# Design review: a nanobody against UPF0235 protein dsmv_3240

The target is the bacterial UPF0235 protein dsmv_3240.

Target sequence: MFIDEKENGITFKVFVQPRSSRNMIVGSHGDALKVKLTAPPVGGAANRMCITFFSKILGVPKSYLEIQAGHAGRTKILRVLLDEGCSDRRRIRELLKKISVQ

Starting nanobody sequence: QLQLQESGPGLVKPSETLSLTCTVSGGSVTRVGYYWGWIRQPPGKGLEWIGHILELVAPKYEPSLENRVTISVDTSKNQFSLKLSSVTAADTAVYYCARKRIDERSVHRGQGTLVTVSS

Predicted structure:
Amino acid sequence: MFIDEKENGITFKVFVQPRSSRNMIVGSHGDALKVKLTAPPVGGAANRMCITFFSKILGVPKSYLEIQAGHAGRTKILRVLLDEGCSDRRRIRELLKKISVQ
Amino acid sequence: QLQLQESGPGLVKPSETLSLTCTVSGGSVTRVGYYWGWIRQPPGKGLEWIGHILELVAPKYEPSLENRVTISVDTSKNQFSLKLSSVTAADTAVYYCARKRIDERSVHRGQGTLVTVSS
């Protein structure tokens, strides 16, 4: 399971393939979502693009997203910061589940 | 008000490619959280899911059709399309384009268009 819910948010794993022709979720890599990103694997560019990409997919501000671990690696642990009882929590959980099995 | 309109040839020869377009109005094909897809109903049979696309996620297809089907989006025209290659008479059906919100059960679909595969 690469989706982990806690009181303050939802954590999931991402495997980044940089220098791709476009930004896209393309399946799984182990317990991680496999994501193609156009950014090169240098200077935090892939990290910034990863945050922007998931902000768009999940429909949340970039400030709700953080890379919790794996800043220097291809496998990253992302967290969506959500308050307890946030109405968006169910929507975001369902979206992550649907994307993970797509 | 969301409207989905199928367009394309109603007659396709065996072994050729079936090509349909869905024109979307009253909504955007790039809107987050919506599936855009195709379903069909062969004569005398129930509805069959063909595949769908979610913005920024690789398309998903019915496994039995996977090697013959392509669904794509044209954001500049607010359209999405179906290509089904190597058709046979078994592909004769009414084809519907559809939109489904990921967290809802209801599906909005077009009126449908009959495609007949015949020599």

All structures and binding outcomes here come from computational prediction, and none has been measured.

## Step 1: V57W/A58V

The starting nanobody, numbered sequentially rather than by an antibody scheme, is the first working design. V57W/A58V enlarges neighbouring CDR2 residues. Binder Val57 rests against target Ile25, Ile99 and Gln102, while binder Ala58 touches target Met24 and hydrogen bonds through its backbone to Gln102 and the Ile25 backbone.

The predicted effect on affinity is detrimental, and neither edit is kept. The variant has no reliably modelled binding position. Added bulk may disturb the backbone pairing with target Ile25, though the edits cannot be judged separately.

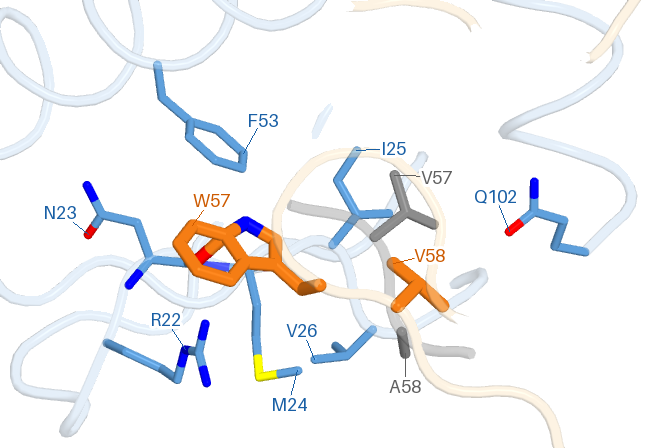
V57W/A58V near target Met24, Ile25, Val26 and Gln102, with old side chains in gray, new ones in orange and target residues in blue. Only one of the repeated predictions is pictured each time, with dashes for its possible hydrogen bonds; the discussion ignores those that don't recur across predictions.

## Step 2: V32Q/L56Y

Binder Val32, in CDR1, touches target Ile57. Binder Leu56, in CDR2, pairs its backbone with that of target Ile25 and lies against the target helix at Phe53, Lys56 and Ile57.

With V32Q/L56Y, the binder is predicted to end up binding about as well as before, so the working design stands. Tyr56 reproduces the leucine's contacts. Gln32 still touches target Ile57 and also meets Lys56, hydrogen bonding to its backbone. Position 56 seems to have room for a ring, and the added hydrogen bond brings no evident net gain.

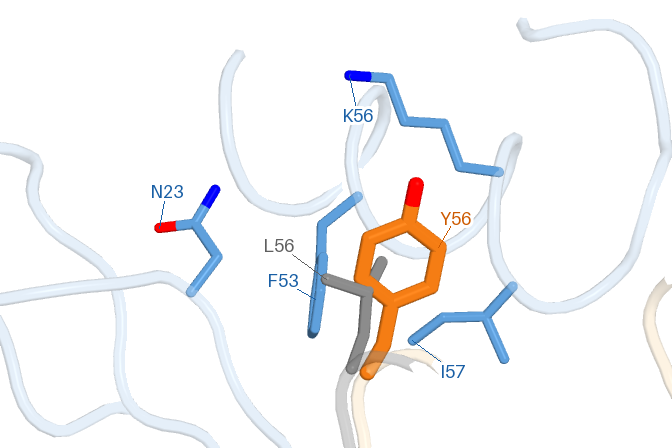
L56Y beside target Asn23, Phe53, Lys56 and Ile57.

## Step 3: L54Y/I102E

Binder Leu54, in CDR2, contacts target Ile99. Binder Ile102, in CDR3, sits against Leu95 and Lys98 on the same target helix.

Upon L54Y/I102E, the complex is expected to form less readily, and the pair is dropped. No dependable bound arrangement emerges. Glutamate may pay for shedding water beside target Leu95, despite the nearby lysine, or tyrosine may be too large for position 54.

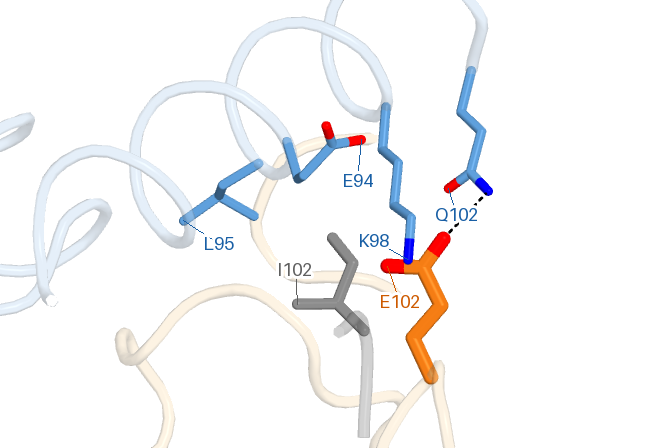
I102E with target Glu94, Leu95, Lys98 and Gln102.

## Step 4: V32S/I102V

Both edits shrink a hydrophobic binder side chain: Val32, which touches target Ile57, and Ile102, which touches target Leu95 and Lys98.

Against the working design, V32S/I102V is predicted to be far better, and both edits are carried forward. Ser32 hydrogen bonds to target Arg91 and to the backbone of target Ile57 and Gly59, while Val102 stays on target Leu95. Binder Leu54 gains contact with that same leucine, and binder Asp103 with target Arg91.

A small hydroxyl plausibly suits the backbone groups exposed where the target helix ends, and the shorter valine may let neighbouring residues settle closer. The gain belongs to the pair.

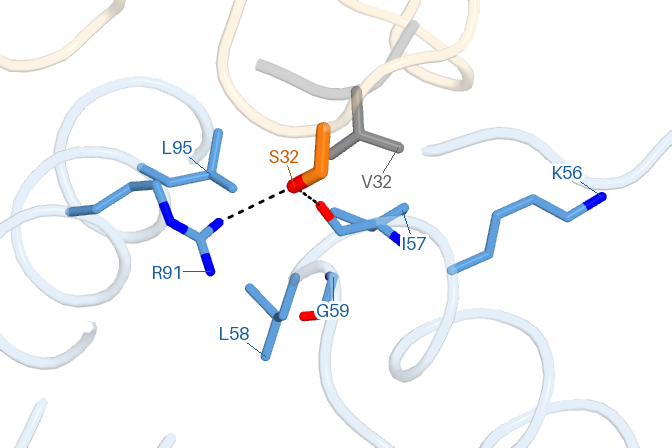
V32S among target Ile57, Leu58, Gly59 and Arg91.

## Step 5: A58R

A58R puts a long, charged side chain in place of binder Ala58, whose backbone hydrogen bonds to target Ile25 and Gln102.

The sequence containing A58R is predicted to bind with much the same tightness, and alanine stays. Arg58 preserves those bonds and adds contact with target Val26. This position probably contributes mainly through its backbone, which a flexible side chain can leave undisturbed.

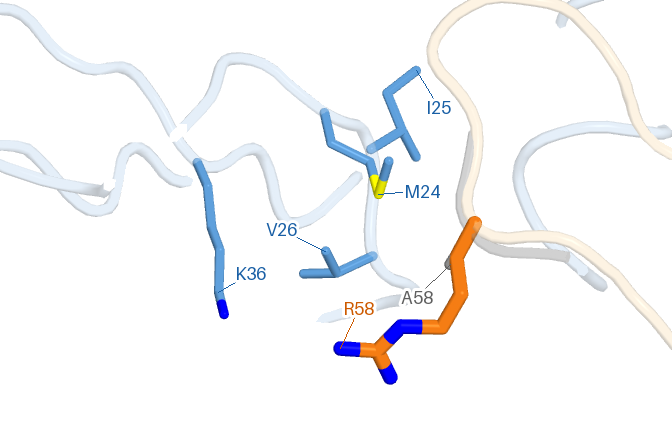
A58R alongside target Met24, Ile25, Val26 and Lys36.

## Step 6: V57F

V57F places an aromatic ring where binder Val57 nestles among target Ile25, Ile99 and Gln102.

Looking at V57F, the computed binding verdict is strongly unfavorable, so valine stays. The nanobody can no longer be placed on the target with confidence. This lone edit suggests that the site is too tight for a ring, which would also fit the result with tryptophan in step 1.

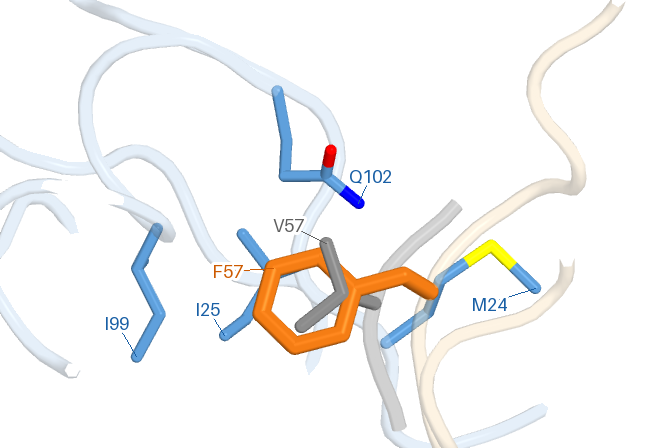
V57F with target Met24, Ile25, Ile99 and Gln102.

## Step 7: G33T/A58I

G33T/A58I adds branched side chains at small residues. Binder Gly33, in CDR1, only grazes target Leu95, and binder Ala58 makes its backbone bonds to target Ile25 and Gln102.

The expected effect on affinity is detrimental, and the working design is unchanged. Thr33 reaches target Arg91, while binder Ser32 loses its hydrogen bond to that arginine and leans on target Ile57. Ile58 keeps the pairing with target Ile25 and touches Val26, but lacks the bond to Gln102. The new contacts may not repay the lost hydrogen bonds, and either edit could be responsible.

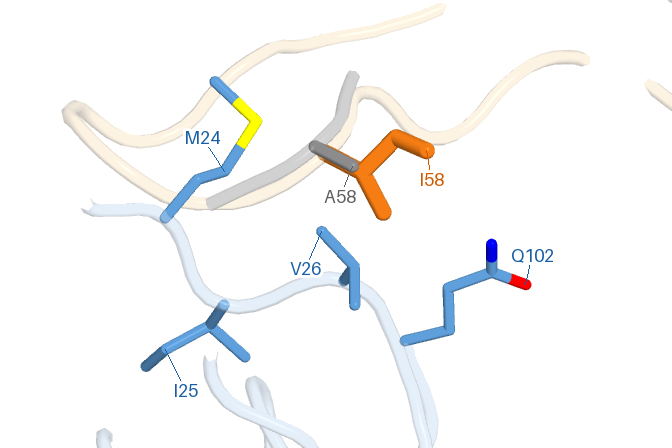
A58I next to target Met24, Ile25, Val26 and Gln102.

## Step 8: Y35K/V57T

Binder Tyr35, in CDR1, lies against target Lys98. Binder Val57 contacts target Ile25, Ile99 and Gln102.

As for Y35K/V57T, the binder is predicted to end up binding far worse, and the edits are set aside. The modelled complex is too uncertain to supply contacts. Lys35 would bring a positive charge toward target Lys98, and Thr57, although shaped like valine, would put a hydroxyl between target isoleucines. Either could be costly.

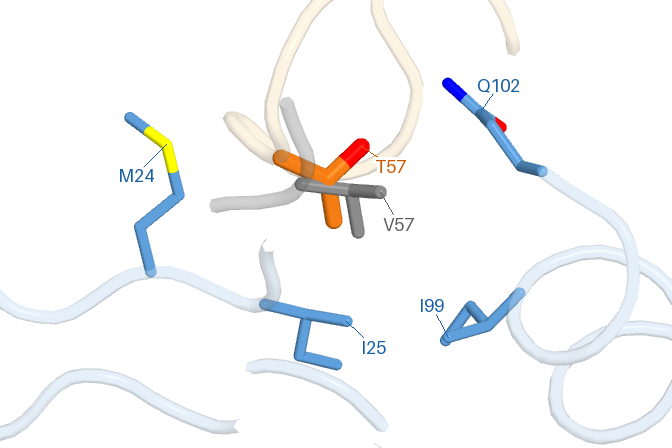
V57T, with the variant laid onto the working design's pose, near target Met24, Ile25, Ile99 and Gln102.

## Step 9: S32D/D103L

Binder Ser32 hydrogen bonds to target Arg91 and the backbone of Ile57 and Gly59. Binder Asp103, in CDR3, forms a salt bridge and a backbone hydrogen bond with target Arg90, and also touches Arg91 and Glu94.

Upon S32D/D103L, the complex is predicted to form far less readily, so both old residues remain. No trustworthy binding mode is found. Leucine cannot make the salt bridge, and a charged aspartate cannot donate hydrogen bonds to backbone carbonyls as serine can, so both polar anchors may be lost together.

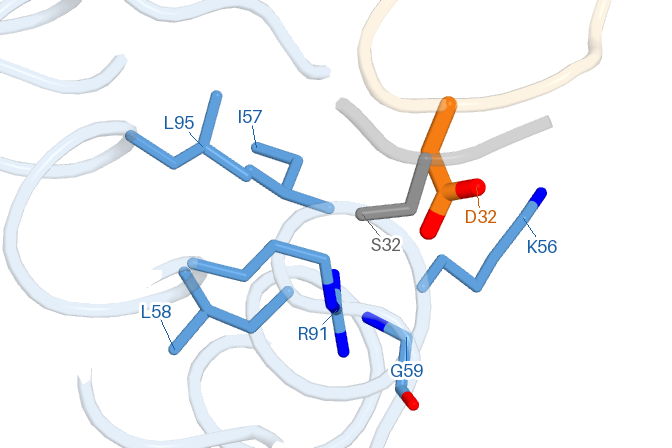
S32D near target Ile57, Leu58, Gly59 and Arg91.

## Step 10: S32M/V102S

S32M replaces the binder serine that bonds to target Ile57, Gly59 and Arg91. V102S puts a polar residue where binder Val102 meets target Leu95.

Relative to the working design, predicted binding is worse, and the pair is not kept. Met32 touches target Ile57 without the serine's hydrogen bonds, and Ser102 contacts target Glu94 and Leu95. Binder Tyr35 gains contact with target Leu95 as binder Leu54 loses it, and binder Lys100 comes close to target Lys98. The missing bonds and the approach of like charges are both plausible costs.

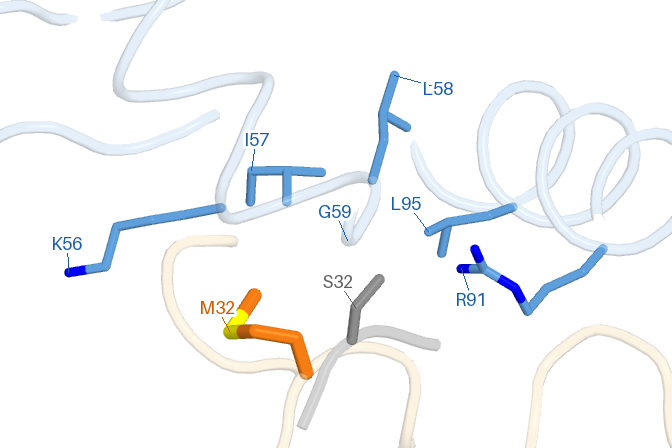
S32M beside target Lys56, Ile57, Gly59 and Arg91.

## Step 11: E55H

E55H removes a negative charge from CDR2, where binder Glu55 has only marginal contact with target Ile57.

The sequence containing E55H is predicted to bind far more tightly and becomes the working design. His55 is just as marginal to target Ile57, so the contacts do not explain the gain. One possibility is that a largely neutral residue is easier to accommodate at the edge of the interface than a carboxylate.

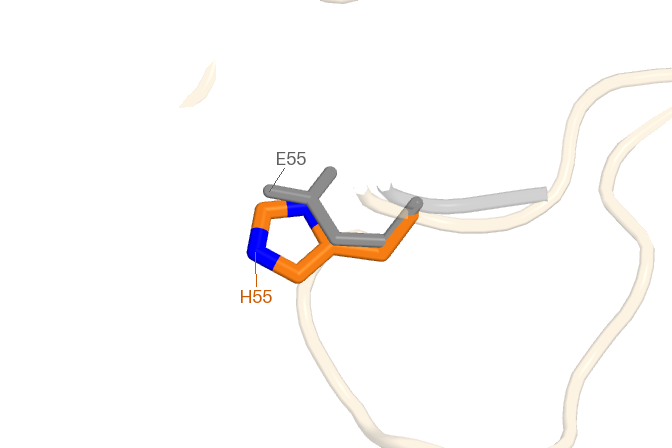
E55H, with no target residue close enough to be drawn.

## Step 12: L56R/V102Y

Binder Leu56 pairs with the target Ile25 backbone and covers Phe53, Lys56 and Ile57. Binder Val102 now touches target Glu94 and Leu95, and its backbone hydrogen bonds to Lys98.

For L56R/V102Y, the predicted binding verdict is strongly unfavorable, and neither edit is adopted. The prediction settles on no convincing complex. Arginine would bring charge onto a mostly hydrophobic patch beside target Lys56, and tyrosine may overfill the valine's site. Their shares of the loss are unknown.

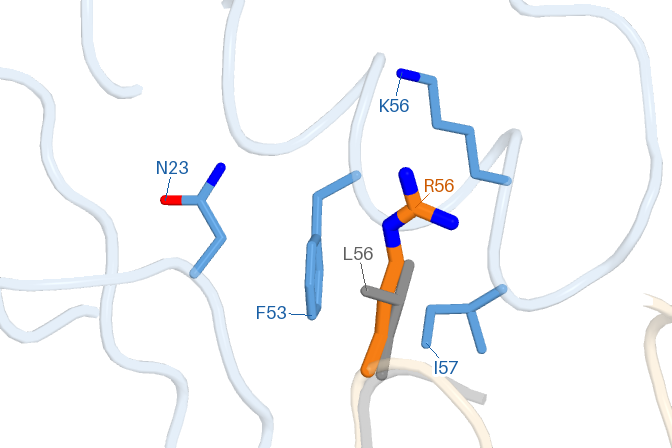
L56R with target Asn23, Phe53, Lys56 and Ile57.

## Step 13: K100G/R101Y

K100G/R101Y removes adjacent positive charges from CDR3. Binder Lys100 has no persistent contact with the target, and binder Arg101 sits near the like-charged target Arg91.

The predicted effect on affinity is beneficial, and both edits join the working design. Tyr101 lies against target Arg91, while Gly100 makes no lasting contact. Binder His52 and Leu54 now reach target Lys98, and binder Ala58 reaches target Val26. In exchange, binder Leu54, Leu56 and Asp103 let go of target Leu95, Lys56 and Glu94, respectively.

Replacing a repelling charge with a ring that can rest on arginine is a likely reason, though glycine may also help by letting the loop adjust.

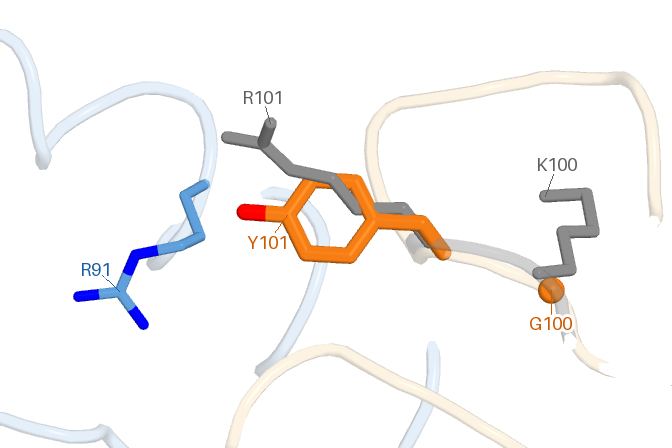
K100G/R101Y with target Arg91.

## Step 14: L56Y/D103E

Binder Leu56 contacts target Phe53 and Ile57 and pairs with the Ile25 backbone. Binder Asp103 rests on target Arg90 in a salt bridge.

With L56Y/D103E, the binder is expected to bind about as well as before, and the working design stands. Tyr56 keeps the leucine's contacts and adds target Lys56. Glu103 keeps the salt bridge, adding a backbone hydrogen bond to target Arg90 and contact with Arg91. Meanwhile, binder Ser32 loses its bond to target Gly59, and binder Ala58 leaves target Val26. The gains and losses appear to cancel, and tyrosine again seems tolerated at position 56.

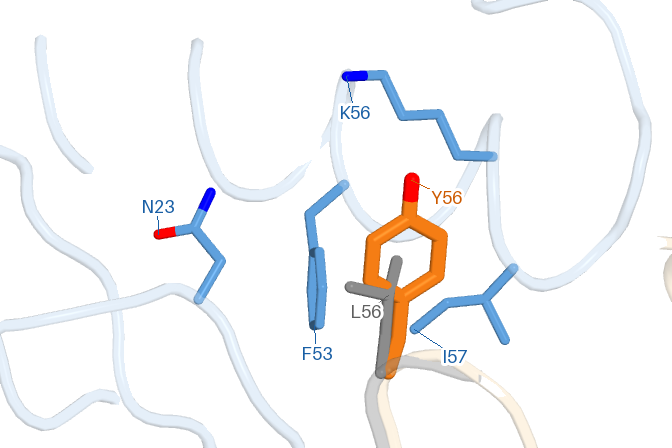
L56Y near target Asn23, Phe53, Lys56 and Ile57.

## Step 15: S32T/G33N

S32T/G33N enlarges neighbouring CDR1 residues. Binder Ser32 now hydrogen bonds to the backbone of target Ile57, Leu58 and Gly59, and binder Gly33 just brushes target Leu95.

Upon these edits, the complex is predicted to form far less readily, and they are dropped. Thr32 only skims the target from Lys56 to Gly59, without the serine's bonds. Asn33 touches and hydrogen bonds to target Arg91, but binder Tyr101 loses that arginine and binder Lys60 loses target Gln102. A hydroxyl at position 32 is apparently not enough, since extra bulk at either position may push it out of reach of the target backbone.

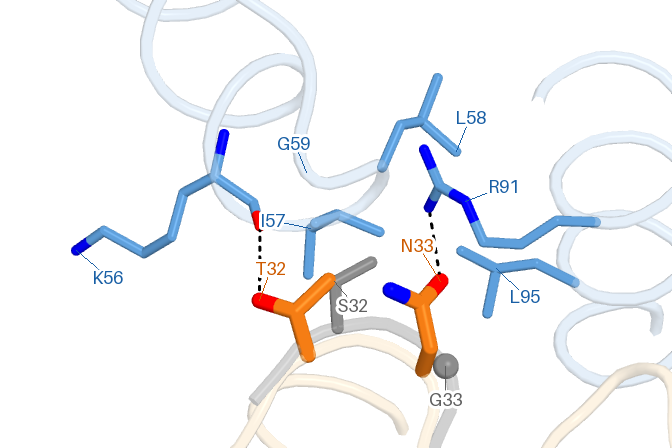
S32T/G33N among target Ile57, Leu58, Gly59, Arg91 and Leu95.

## Step 16: S32R/K60L

Binder Ser32 bonds to the target backbone from Ile57 to Gly59, and binder Lys60, in CDR2, touches target Gln102.

Against the working design, S32R/K60L is predicted to be far worse and is not kept. Its placement on the target is unresolved. Arginine is probably too long for the serine's site and would add positive charge near target Arg91, though a cost from K60L cannot be excluded.

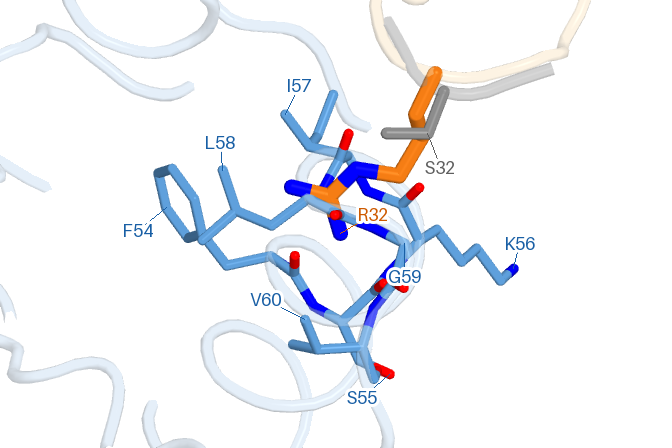
S32R, with the variant laid onto the working design's pose, beside the target stretch from Phe54 to Val60.

## The best design and what the target wants

The best of the series is the working design from step 13, carrying V32S/E55H/K100G/R101Y/I102V. It is predicted to bind far better than the start, and its interface is modelled with confidence.

Final nanobody sequence: QLQLQESGPGLVKPSETLSLTCTVSGGSVTRSGYYWGWIRQPPGKGLEWIGHILHLVAPKYEPSLENRVTISVDTSKNQFSLKLSSVTAADTAVYYCARGYVDERSVHRGQGTLVTVSS

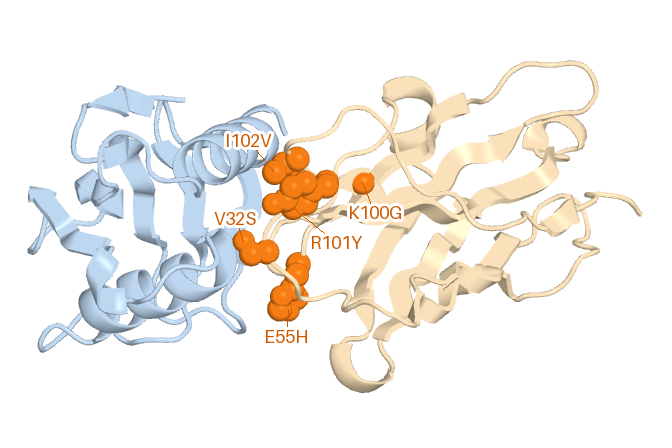
The whole final complex, with the target in pale blue, the binder in pale orange and side chains that differ from the start as orange spheres.

In CDR2, the predictions favor backbone pairing of binder positions 56 and 58 with target Ile25. Position 56 suits leucine, or apparently tyrosine, against target Phe53 and Ile57. Position 57 suits a compact hydrophobic valine between target Ile25 and Ile99. Alanine is enough at 58, where arginine is also tolerated. Histidine is strongly preferred to glutamate at 55, for reasons the contacts leave open.

In CDR1, they favor a small hydrogen bond donor, Ser32, facing the target backbone from Ile57 to Gly59, with glycine beside it. In CDR3, they favor Tyr101, alongside Gly100, against target Arg91, a modest hydrophobic Val102 on target Leu95, and an acidic residue at 103 for target Arg90. These preferences all rest on paired edits. Binder Tyr35, His52 and Leu54 around target Lys98, and binder Lys60 on target Gln102, complete the interface.

The clearest thing to avoid is an aromatic ring at binder position 57. With less certainty about the individual edits, the predictions also disfavor added bulk at 32 and 33, charge at 32, beta-branched residues at 58, polar or large residues at 57 and 102, loss of the acid at 103, and positive charge facing target Lys56, Arg91 or Lys98.